# Editing a minibinder against a SnoaL-like protein

The target is a SnoaL-like domain-containing protein from Sphingomonadaceae.

Target sequence: MSLEGNKKVALEFFDAVASGDTARMGALMTDDATWWVIPSTVFSGLHQKNDFLAIVPQLFAEADGPFTFRFDDITAENNRVAITAKGHILMKSGKAYSSDYHFLLFFRDGKISAGKEYMDSAHVGEVFGFPEATVAA

Starting minibinder: GEPLPVFFRSPEGRKMIREHIKKFKEEKGKDPSKEEVRKEAVRDFLLENLNHIKSKFLREFMFAVLLNIFEEVLKEEQ

This is the structural model for those sequences.
């Protein structure tokens, strides 16, 4: 897959994220894909594809409006795409979430095989709550 | 299925939460108006009602959501 093809898949993926289209998100990811989120948030950790996709409808259920992305920079090299972006969502709690993002995406055969997500973790805590160590089943 | 936050914010879900808070106060002798006690009550609620959910990711998220709903319910009863 070309560098421009990988960029196109990355933008299509985040369009699917913004619309909550988990079927489309999954179609753009490899079967063994992982998604990593920066520490110290309720979303943090290394997630297998299906666990990552499962949170999306739960998150959107707490939204009071669309999740929007504005992409600032996109760079591709080898099997990677790096993106800087701004994201915004209004929550049913009345809190507005606005964060600067960095995403590093890894590609295999024109699909996302891994993602690394970096954002304003303090602000995530303020809006979505902080992780609690003893909620394991 | 219906997303879990939609259910727990519904009148039925809020009724479950109010009943749990009442039972928790009676059985534990503690007041969930205090934040640390509220967290204990939410952990207890998760174990009692959502223990079938094994995803740590979803459980952490639901803890935060439920903590917010518990706070709302407690304020409504003042």
């Amino acid at each position: 897959m070309s560098l421009e093809g990988n960029k196109k898949v990355a933008l299509e993926f985040f369009d699917a994220v913004a619309s909550g289209d988990t079927a489309r998100m999954g179609a753009l990811m490899t079967d063994d894909a992982t998604w990593w989120v920066i520490p110290s948030t309720v979303f943090s950790g290394l997630h297998q594809k299906n666990d990552f996709l499962a949170i999306v409808p739960q998150l959107f259920a707490e939204a009071d409006g669309p999740f929007t992305f504005r992409f600032d920079d996109i760079t591709a090299e080898n099997n990677r795409v790096a993106i800087t972006a701004k994201g915004h969502i209004l929550m049913k709690s009345g809190k507005a979430y606005s964060s600067d993002y960095h995403f590093l995406l890894f590609f295999r055969d024109g699909k996302i095989s891994a993602g690394k997500e970096y954002m304003d973790s303090a602000h995530v805590g303020e809006v979505f709550g902080f992780p609690e160590a003893t909620v394991a089943a | 299925g219906e997303p879990l936050p939609v259910f727990f914010r519904s009148p039925e879900g809020r009724k479950m939460i109010r009943e749990h808070i009442k039972k928790f106060k009676e059985e534990k002798g503690k007041d969930p108006s205090k934040e640390e006690v509220r967290k204990e009550a939410v952990r207890d609620f998760l174990l009692e009602n959502l223990n079938h959910i094994k995803s740590k990711f979803l459980r952490e998220f639901m803890f935060a959501v439920l903590l917010n709903i518990f706070e709302e319910v407690l304020k409504e009863e003042q």

Every structure and binding effect described here is computed, and none has been measured.

## R9L and R43E

What happens when the binder's Arg9 in helix 1 becomes leucine and Arg43 in helix 3 becomes glutamate?

The variant scores far below the starting design, which remains the template, the best design so far and the basis for further edits. The arginines form salt bridges with the target's Glu62 and Glu132, respectively. Leucine cannot pair with an acid and glutamate would repel one, so either edit could be responsible. The variant has no reliable modelled placement.

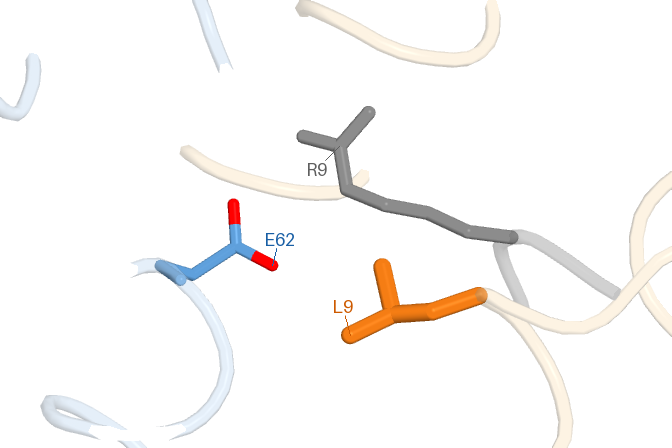
R9L beside target Glu62, overlaid on the earlier pose, with the old side chain gray, the new one orange and the target blue. Only one of the repeated predictions is pictured each time, with dashes for its possible hydrogen bonds; the text follows the consensus of the predictions, so the two can differ.

## P3S and F63Y

How does the binder fare with serine at loop position 3 and tyrosine at position 63 in helix 4?

The pair is predicted to diminish binding and is dropped. In the template, Pro3 rests on target Ala61, and Phe63 lies against target Glu132 and Val135. Serine may loosen the loop, while tyrosine adds a polar hydroxyl, but the variant's position is uncertain and the effects cannot be separated.

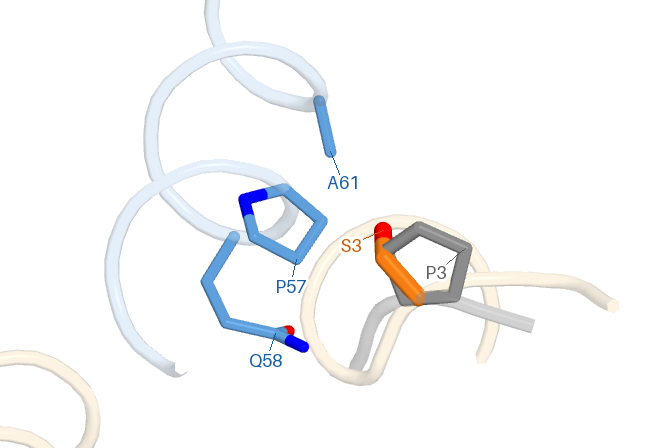
P3S with target Pro57, Gln58 and Ala61.

## A64V

What does valine do in place of Ala64 in the binder's helix 4?

It scores about level with the template. Alanine only grazes the target's Val42, Phe128 and Gly129. The larger valine settles against the latter two, and binder Leu58 gains contact with target Ile55. The extra packing brings no evident benefit, and alanine stays.

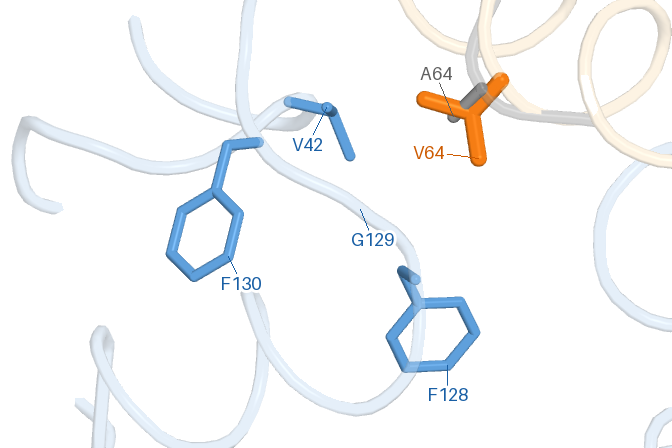
A64V with target Val42, Phe128, Gly129 and Phe130.

## K54E

What follows from reversing the charge of the binder's loop residue Lys54?

The edit is predicted to be harmless, though it offers no gain and is not kept. Lysine merely brushes target Ala137, and glutamate finds no lasting partner, so charge probably matters little here. Binder Leu46 and Arg59 also stop packing against target Val135, at no apparent cost.

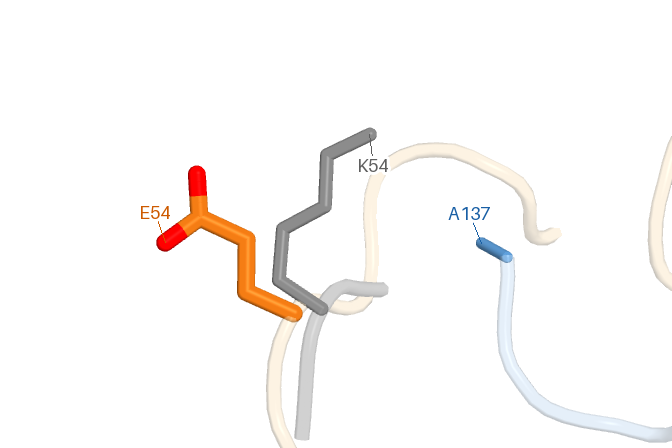
K54E near target Ala137.

## R59E and A64I

How do glutamate at 59 and isoleucine at 64, both in the binder's helix 4, affect the design?

Together they are predicted to be harmful, so the template stands. Arg59 hydrogen-bonds to the backbone of target Val135 and lies along Val135, Ala136 and Ala137. A glutamate side chain cannot donate such a bond, and isoleucine might crowd the spot near target Phe128 that accepts valine. With no dependable model of the complex, both explanations are tentative.

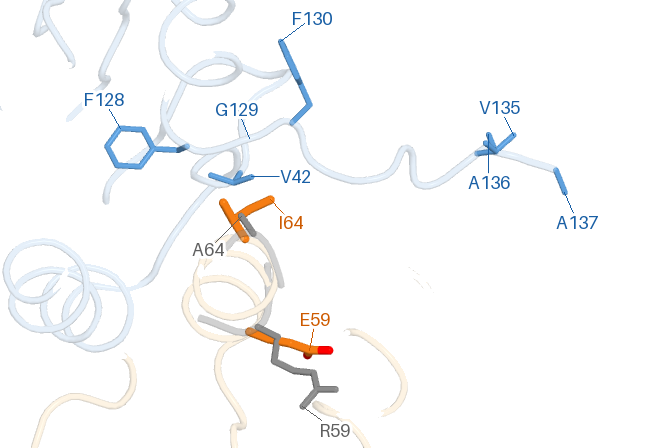
A64I and R59E with target residues including Phe128, Gly129 and Val135.

## E60Q

What if Glu60 in the binder's helix 4 becomes glutamine?

This edit is predicted to boost binding, and the variant becomes the template. Glutamate touches target Pro131 and Val135 and hydrogen-bonds to the backbone of Glu132. Glutamine keeps a bond to that backbone while packing against target Val42, Pro131 and Glu132. Removing a negative charge beside an acidic target residue plausibly helps.

Elsewhere, binder Lys56 reaches target Ala136 and binder Leu58 reaches target Ile55, while binder Arg59 loses its packing against target Val135.

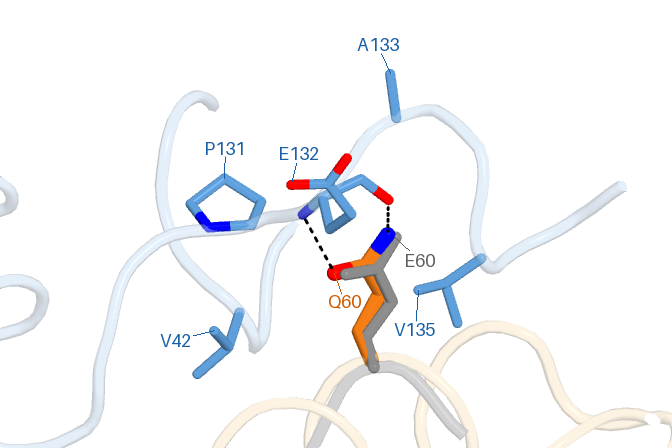
E60Q with target Val42, Pro131, Glu132 and Val135.

## I53F and S55T

What comes of placing phenylalanine at 53 and threonine at 55, in the binder's loop before helix 4?

The variant scores above the template, and both edits are carried forward. Position 53 has no persistent target contact before or after. Threonine, a methyl group larger than serine, turns a glancing touch on target Asp51 into packing.

Binder Gln60 also changes partners, giving up target Pro131 and the bond to Glu132 to hydrogen-bond with the backbone of target Val42 and Ser44. Binder Ala64 meets target Gly129, and binder Leu58 leaves target Ile55. The gain may reflect this rearrangement, but neither edit can be credited alone.

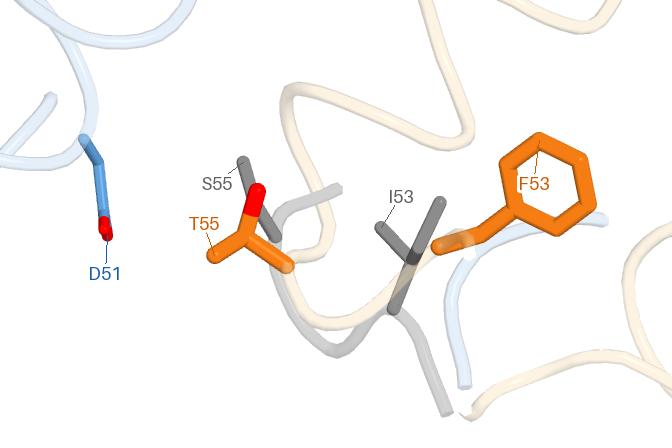
S55T and I53F with target Asp51.

## L4H

How does histidine compare with Leu4 in the binder's helix 1?

It scores far below the template and is discarded. Leu4 makes a backbone hydrogen bond to target Gln58, which histidine could in principle keep, so that contact does not explain the drop. The variant cannot be placed with confidence. Perhaps a polar ring suits this position less than an aliphatic side chain does.

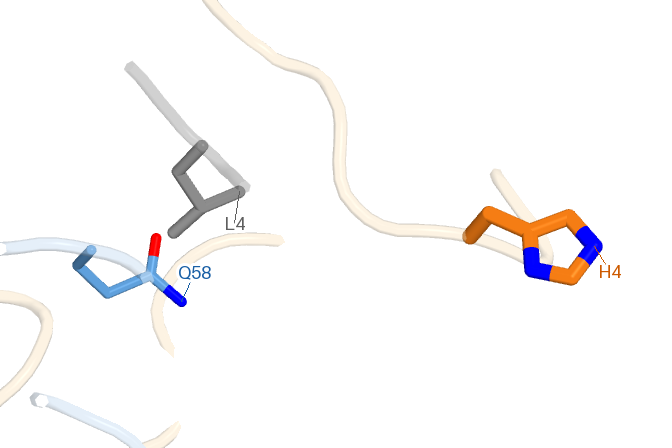
L4H beside target Gln58, overlaid on the earlier pose.

## L4I and Q60R

What is the effect of isoleucine at binder position 4 combined with arginine at 60?

Predicted binding diminishes, and neither edit is adopted. Ile4 retains the backbone bond to target Gln58 and adds packing there. Arg60 preserves glutamine's backbone bonds to target Val42 and Ser44 and its packing against Val42, and it also reaches target Pro131. These contacts do not account for the decline, although a long, charged side chain may be costly to confine.

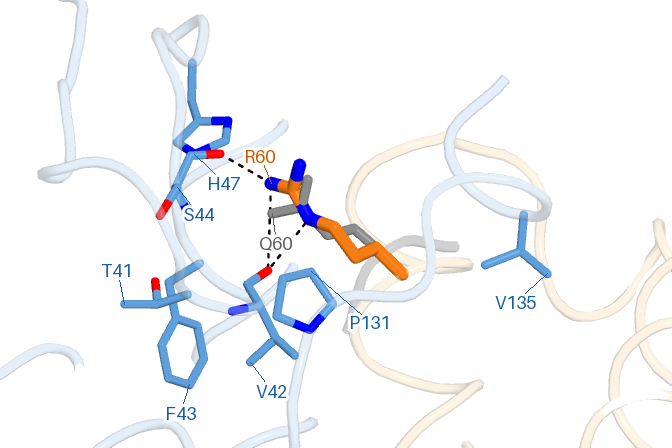
Q60R with target residues including Val42, Ser44 and Pro131.

## L4I

What does the binder's L4I edit do alone?

It is predicted to be harmless, with no advantage, so leucine stays. Isoleucine, similarly sized and nonpolar, again keeps the backbone bond to target Gln58 and leans against that residue. This points to Q60R as the likely liability in the preceding pair.

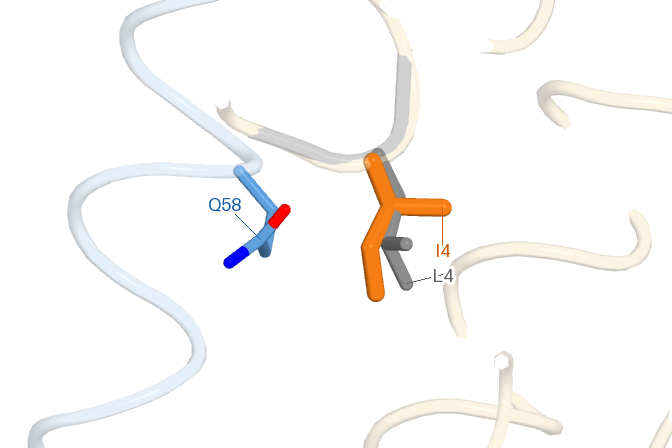
L4I beside target Gln58.

## F63Y

How does the binder respond to tyrosine at 63 as a single edit?

The variant scores about the same as the template and is not retained. Tyrosine's ring lies against target Glu132 and Val135 as phenylalanine's does, so the hydroxyl seems tolerated. That casts suspicion on P3S in the earlier pairing, although the template has since changed.

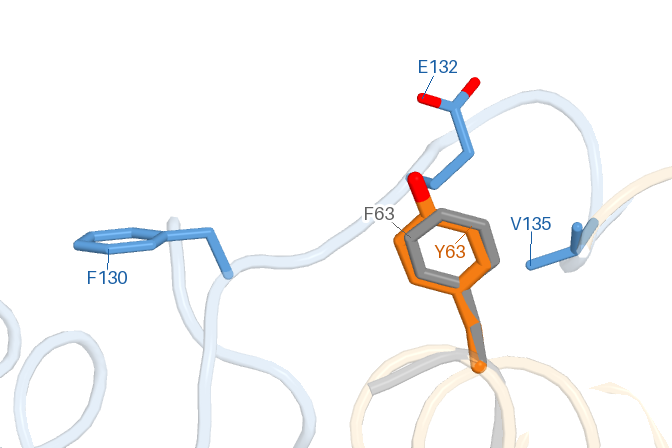
F63Y with target Phe130, Glu132 and Val135.

## P3F and L46W

What happens with phenylalanine at binder position 3 and tryptophan at 46 in helix 3?

The combination is predicted to be very harmful and is rejected. Trp46 touches target Val135 as leucine does, but Phe3 loses proline's contact with target Ala61 and finds no steady replacement.

Helix 1 appears to slip: binder Val6 takes over from Leu4 in bonding to target Gln58, and binder Pro5 leaves target Ala61 and Glu62. Binder Phe57 gains contact with target Asp51. The losses cluster near position 3, though this pair cannot establish the cause.

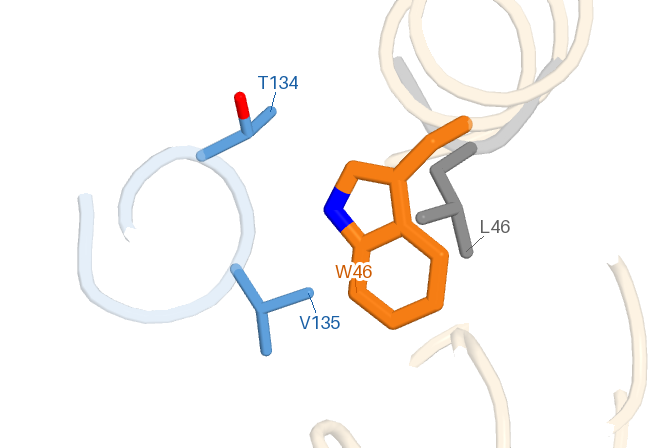
L46W with target Thr134 and Val135, with the old binder overlaid on the new pose.

## F63M

What does methionine do in place of the binder's Phe63?

It is predicted to diminish binding sharply, so phenylalanine remains. Methionine still touches target Glu132 and Val135, but other contacts give way. Binder Thr55 leaves target Asp51, binder Ala64 leaves target Gly129, and binder Arg59 loses its bond to the target's Val135 backbone. A new salt bridge from binder Lys39 to target Glu132 does not compensate. Since tyrosine is tolerated, a rigid aromatic ring may help seat helix 4.

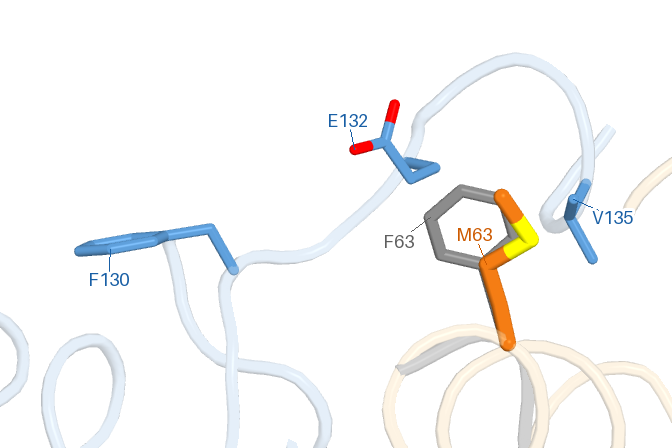
F63M with target Phe130, Glu132 and Val135.

## F61H

How does the design fare when Phe61 in the binder's helix 4 becomes histidine?

It scores far below the template, which is kept. Phenylalanine nestles among the target's Phe43, Ile55, Gln58 and Leu59, whereas histidine only skims target Gln58, Leu59 and Glu62. Other contacts shift too, with binder Phe57 trading target His47 for Gln58. The smaller, more polar ring is probably a poor match for this largely hydrophobic patch.

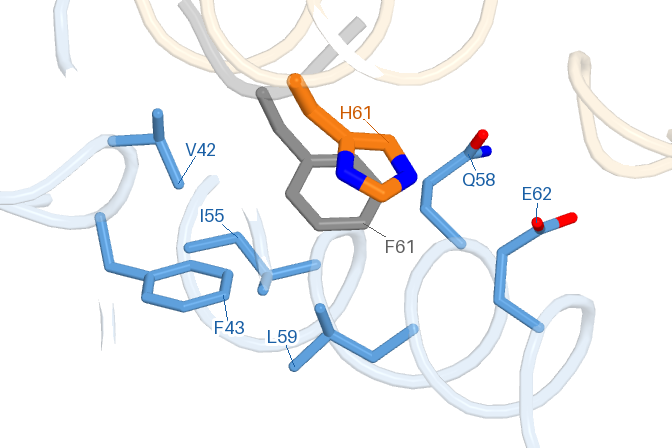
F61H with target residues including Phe43, Ile55, Gln58 and Leu59.

## P3F

What does phenylalanine at binder position 3 do by itself?

The edit is predicted to be strongly harmful and is set aside. Proline sits against target Ala61, while the variant yields no trustworthy arrangement. Proline's compact, constrained ring may shape the approach to helix 1, which would also fit the result with serine. P3F could thus explain the drop seen alongside L46W, whose own effect remains unknown.

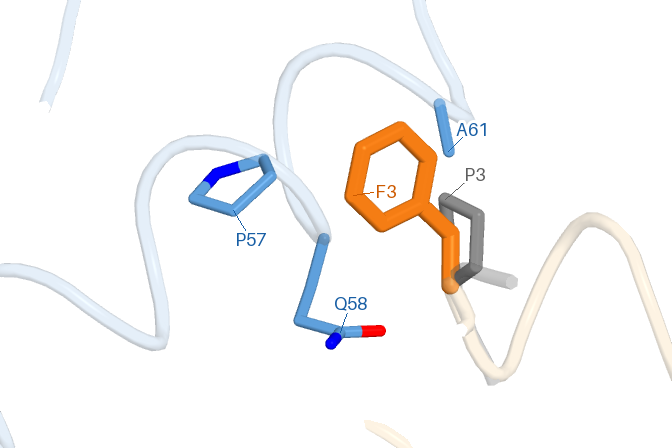
P3F with target Pro57, Gln58 and Ala61.

## R59M

What if methionine replaces the binder's Arg59?

Predicted binding is greatly diminished, and arginine stays. Methionine preserves packing against target Val135 but loses the hydrogen bond to its backbone. Binder Gln60 also abandons target Val42 and Ser44 for the backbone of Glu132. Position 59 appears to need a hydrogen-bond donor, perhaps a positively charged one, which neither methionine nor the earlier glutamate supplies.

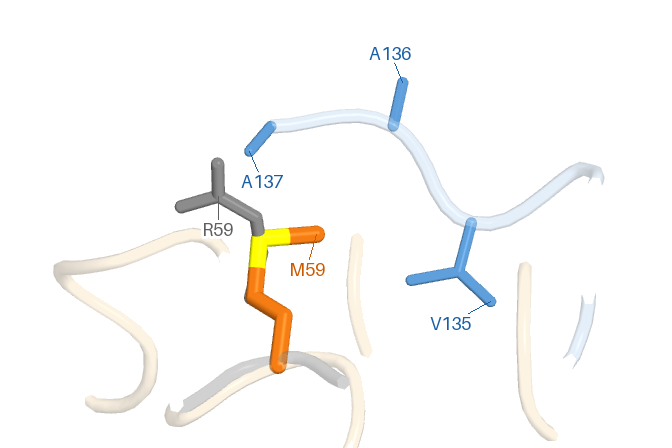
R59M with target Val135, Ala136 and Ala137.

## F57L

How does leucine compare with Phe57 in the binder's helix 4?

The edit is predicted to be helpful and joins the template. Leucine keeps the contacts with target Phe43, His47 and Ile55 and gives up the one with Phe52. The contacts alone do not explain the gain, but a smaller hydrophobic side chain may fit this surface more comfortably.

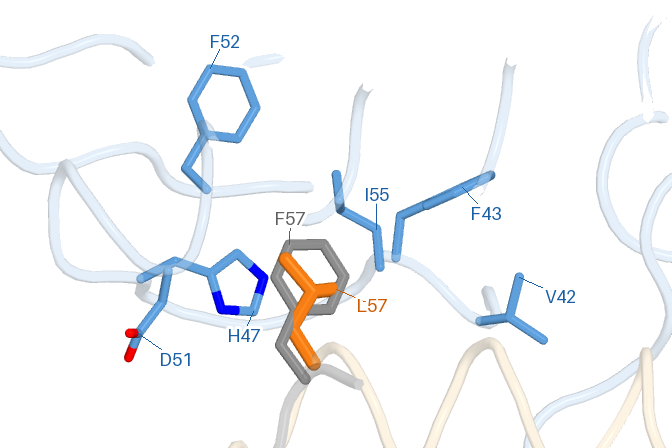
F57L with target residues including Phe43, His47, Phe52 and Ile55.

## R59M and F61K

What results from methionine at binder position 59 together with lysine at 61?

The variant scores far below the template and is dropped. Its placement is unreliable, so only the old contacts offer clues. Arg59 in this template bonds to the backbone of target Val135 and Ala137, and replacing it with methionine is already predicted to be costly. Lysine would also bring a charge to the target's Phe43, Ile55 and Leu59 patch, though its share of the loss is not isolated.

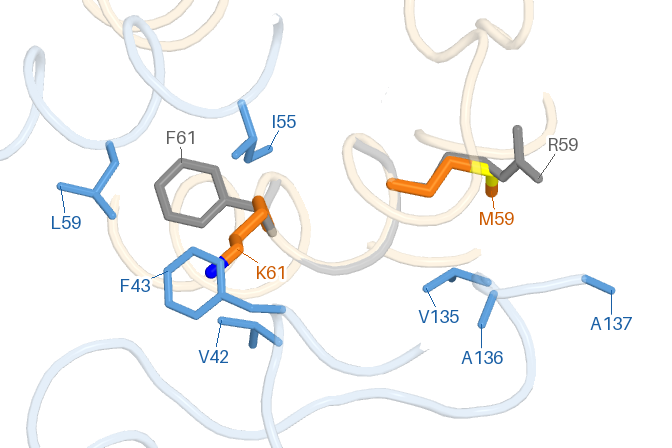
F61K and R59M overlaid on the earlier pose, with target residues including Phe43, Ile55, Leu59 and Val135.

## The final design and what the target wants

The best design carries I53F, S55T, F57L and E60Q. It scores far above the start, and its interface is predicted with confidence.

Final sequence: GEPLPVFFRSPEGRKMIREHIKKFKEEKGKDPSKEEVRKEAVRDFLLENLNHFKTKLLRQFMFAVLLNIFEEVLKEEQ

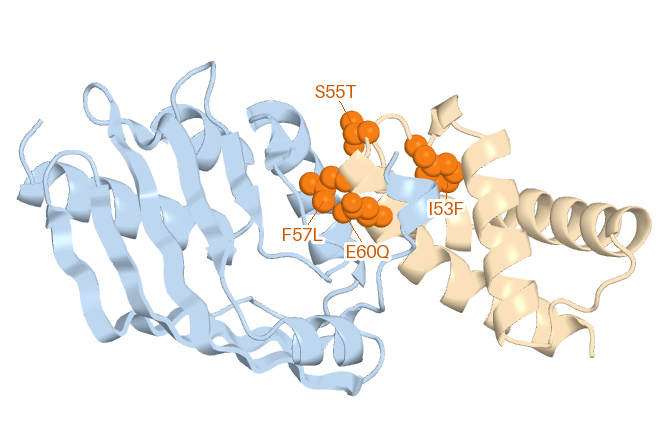
The final complex, with the target pale blue, the binder pale orange and the side chains changed from the start as orange spheres.

The predictions favor a binder whose helix 4 carries most of the interface. Against the target's hydrophobic patch around Phe43 and Ile55, they prefer leucine at binder position 57 and phenylalanine at 61. Along the target's tail, from Glu132 to Ala137, they favor arginine at binder position 59 for backbone hydrogen bonds and an aromatic ring at 63. Neutral glutamine at binder position 60, bonded to the target's Val42 and Ser44 backbone, is preferred over glutamate and apparently arginine. The binder's Phe53 and Thr55 are supported only as a pair.

Near the binder's N-terminus, the predictions favor proline at 3 and leucine or isoleucine at 4. They also support keeping binder Arg9 and Arg43 opposite target Glu62 and Glu132, though these are tested only together.

The edits to avoid, on this computed evidence, are polar replacements at binder position 61, methionine at 59 or 63, histidine at 4 and a bulky ring at 3. Added packing alone, as with valine at 64, need not improve predicted binding.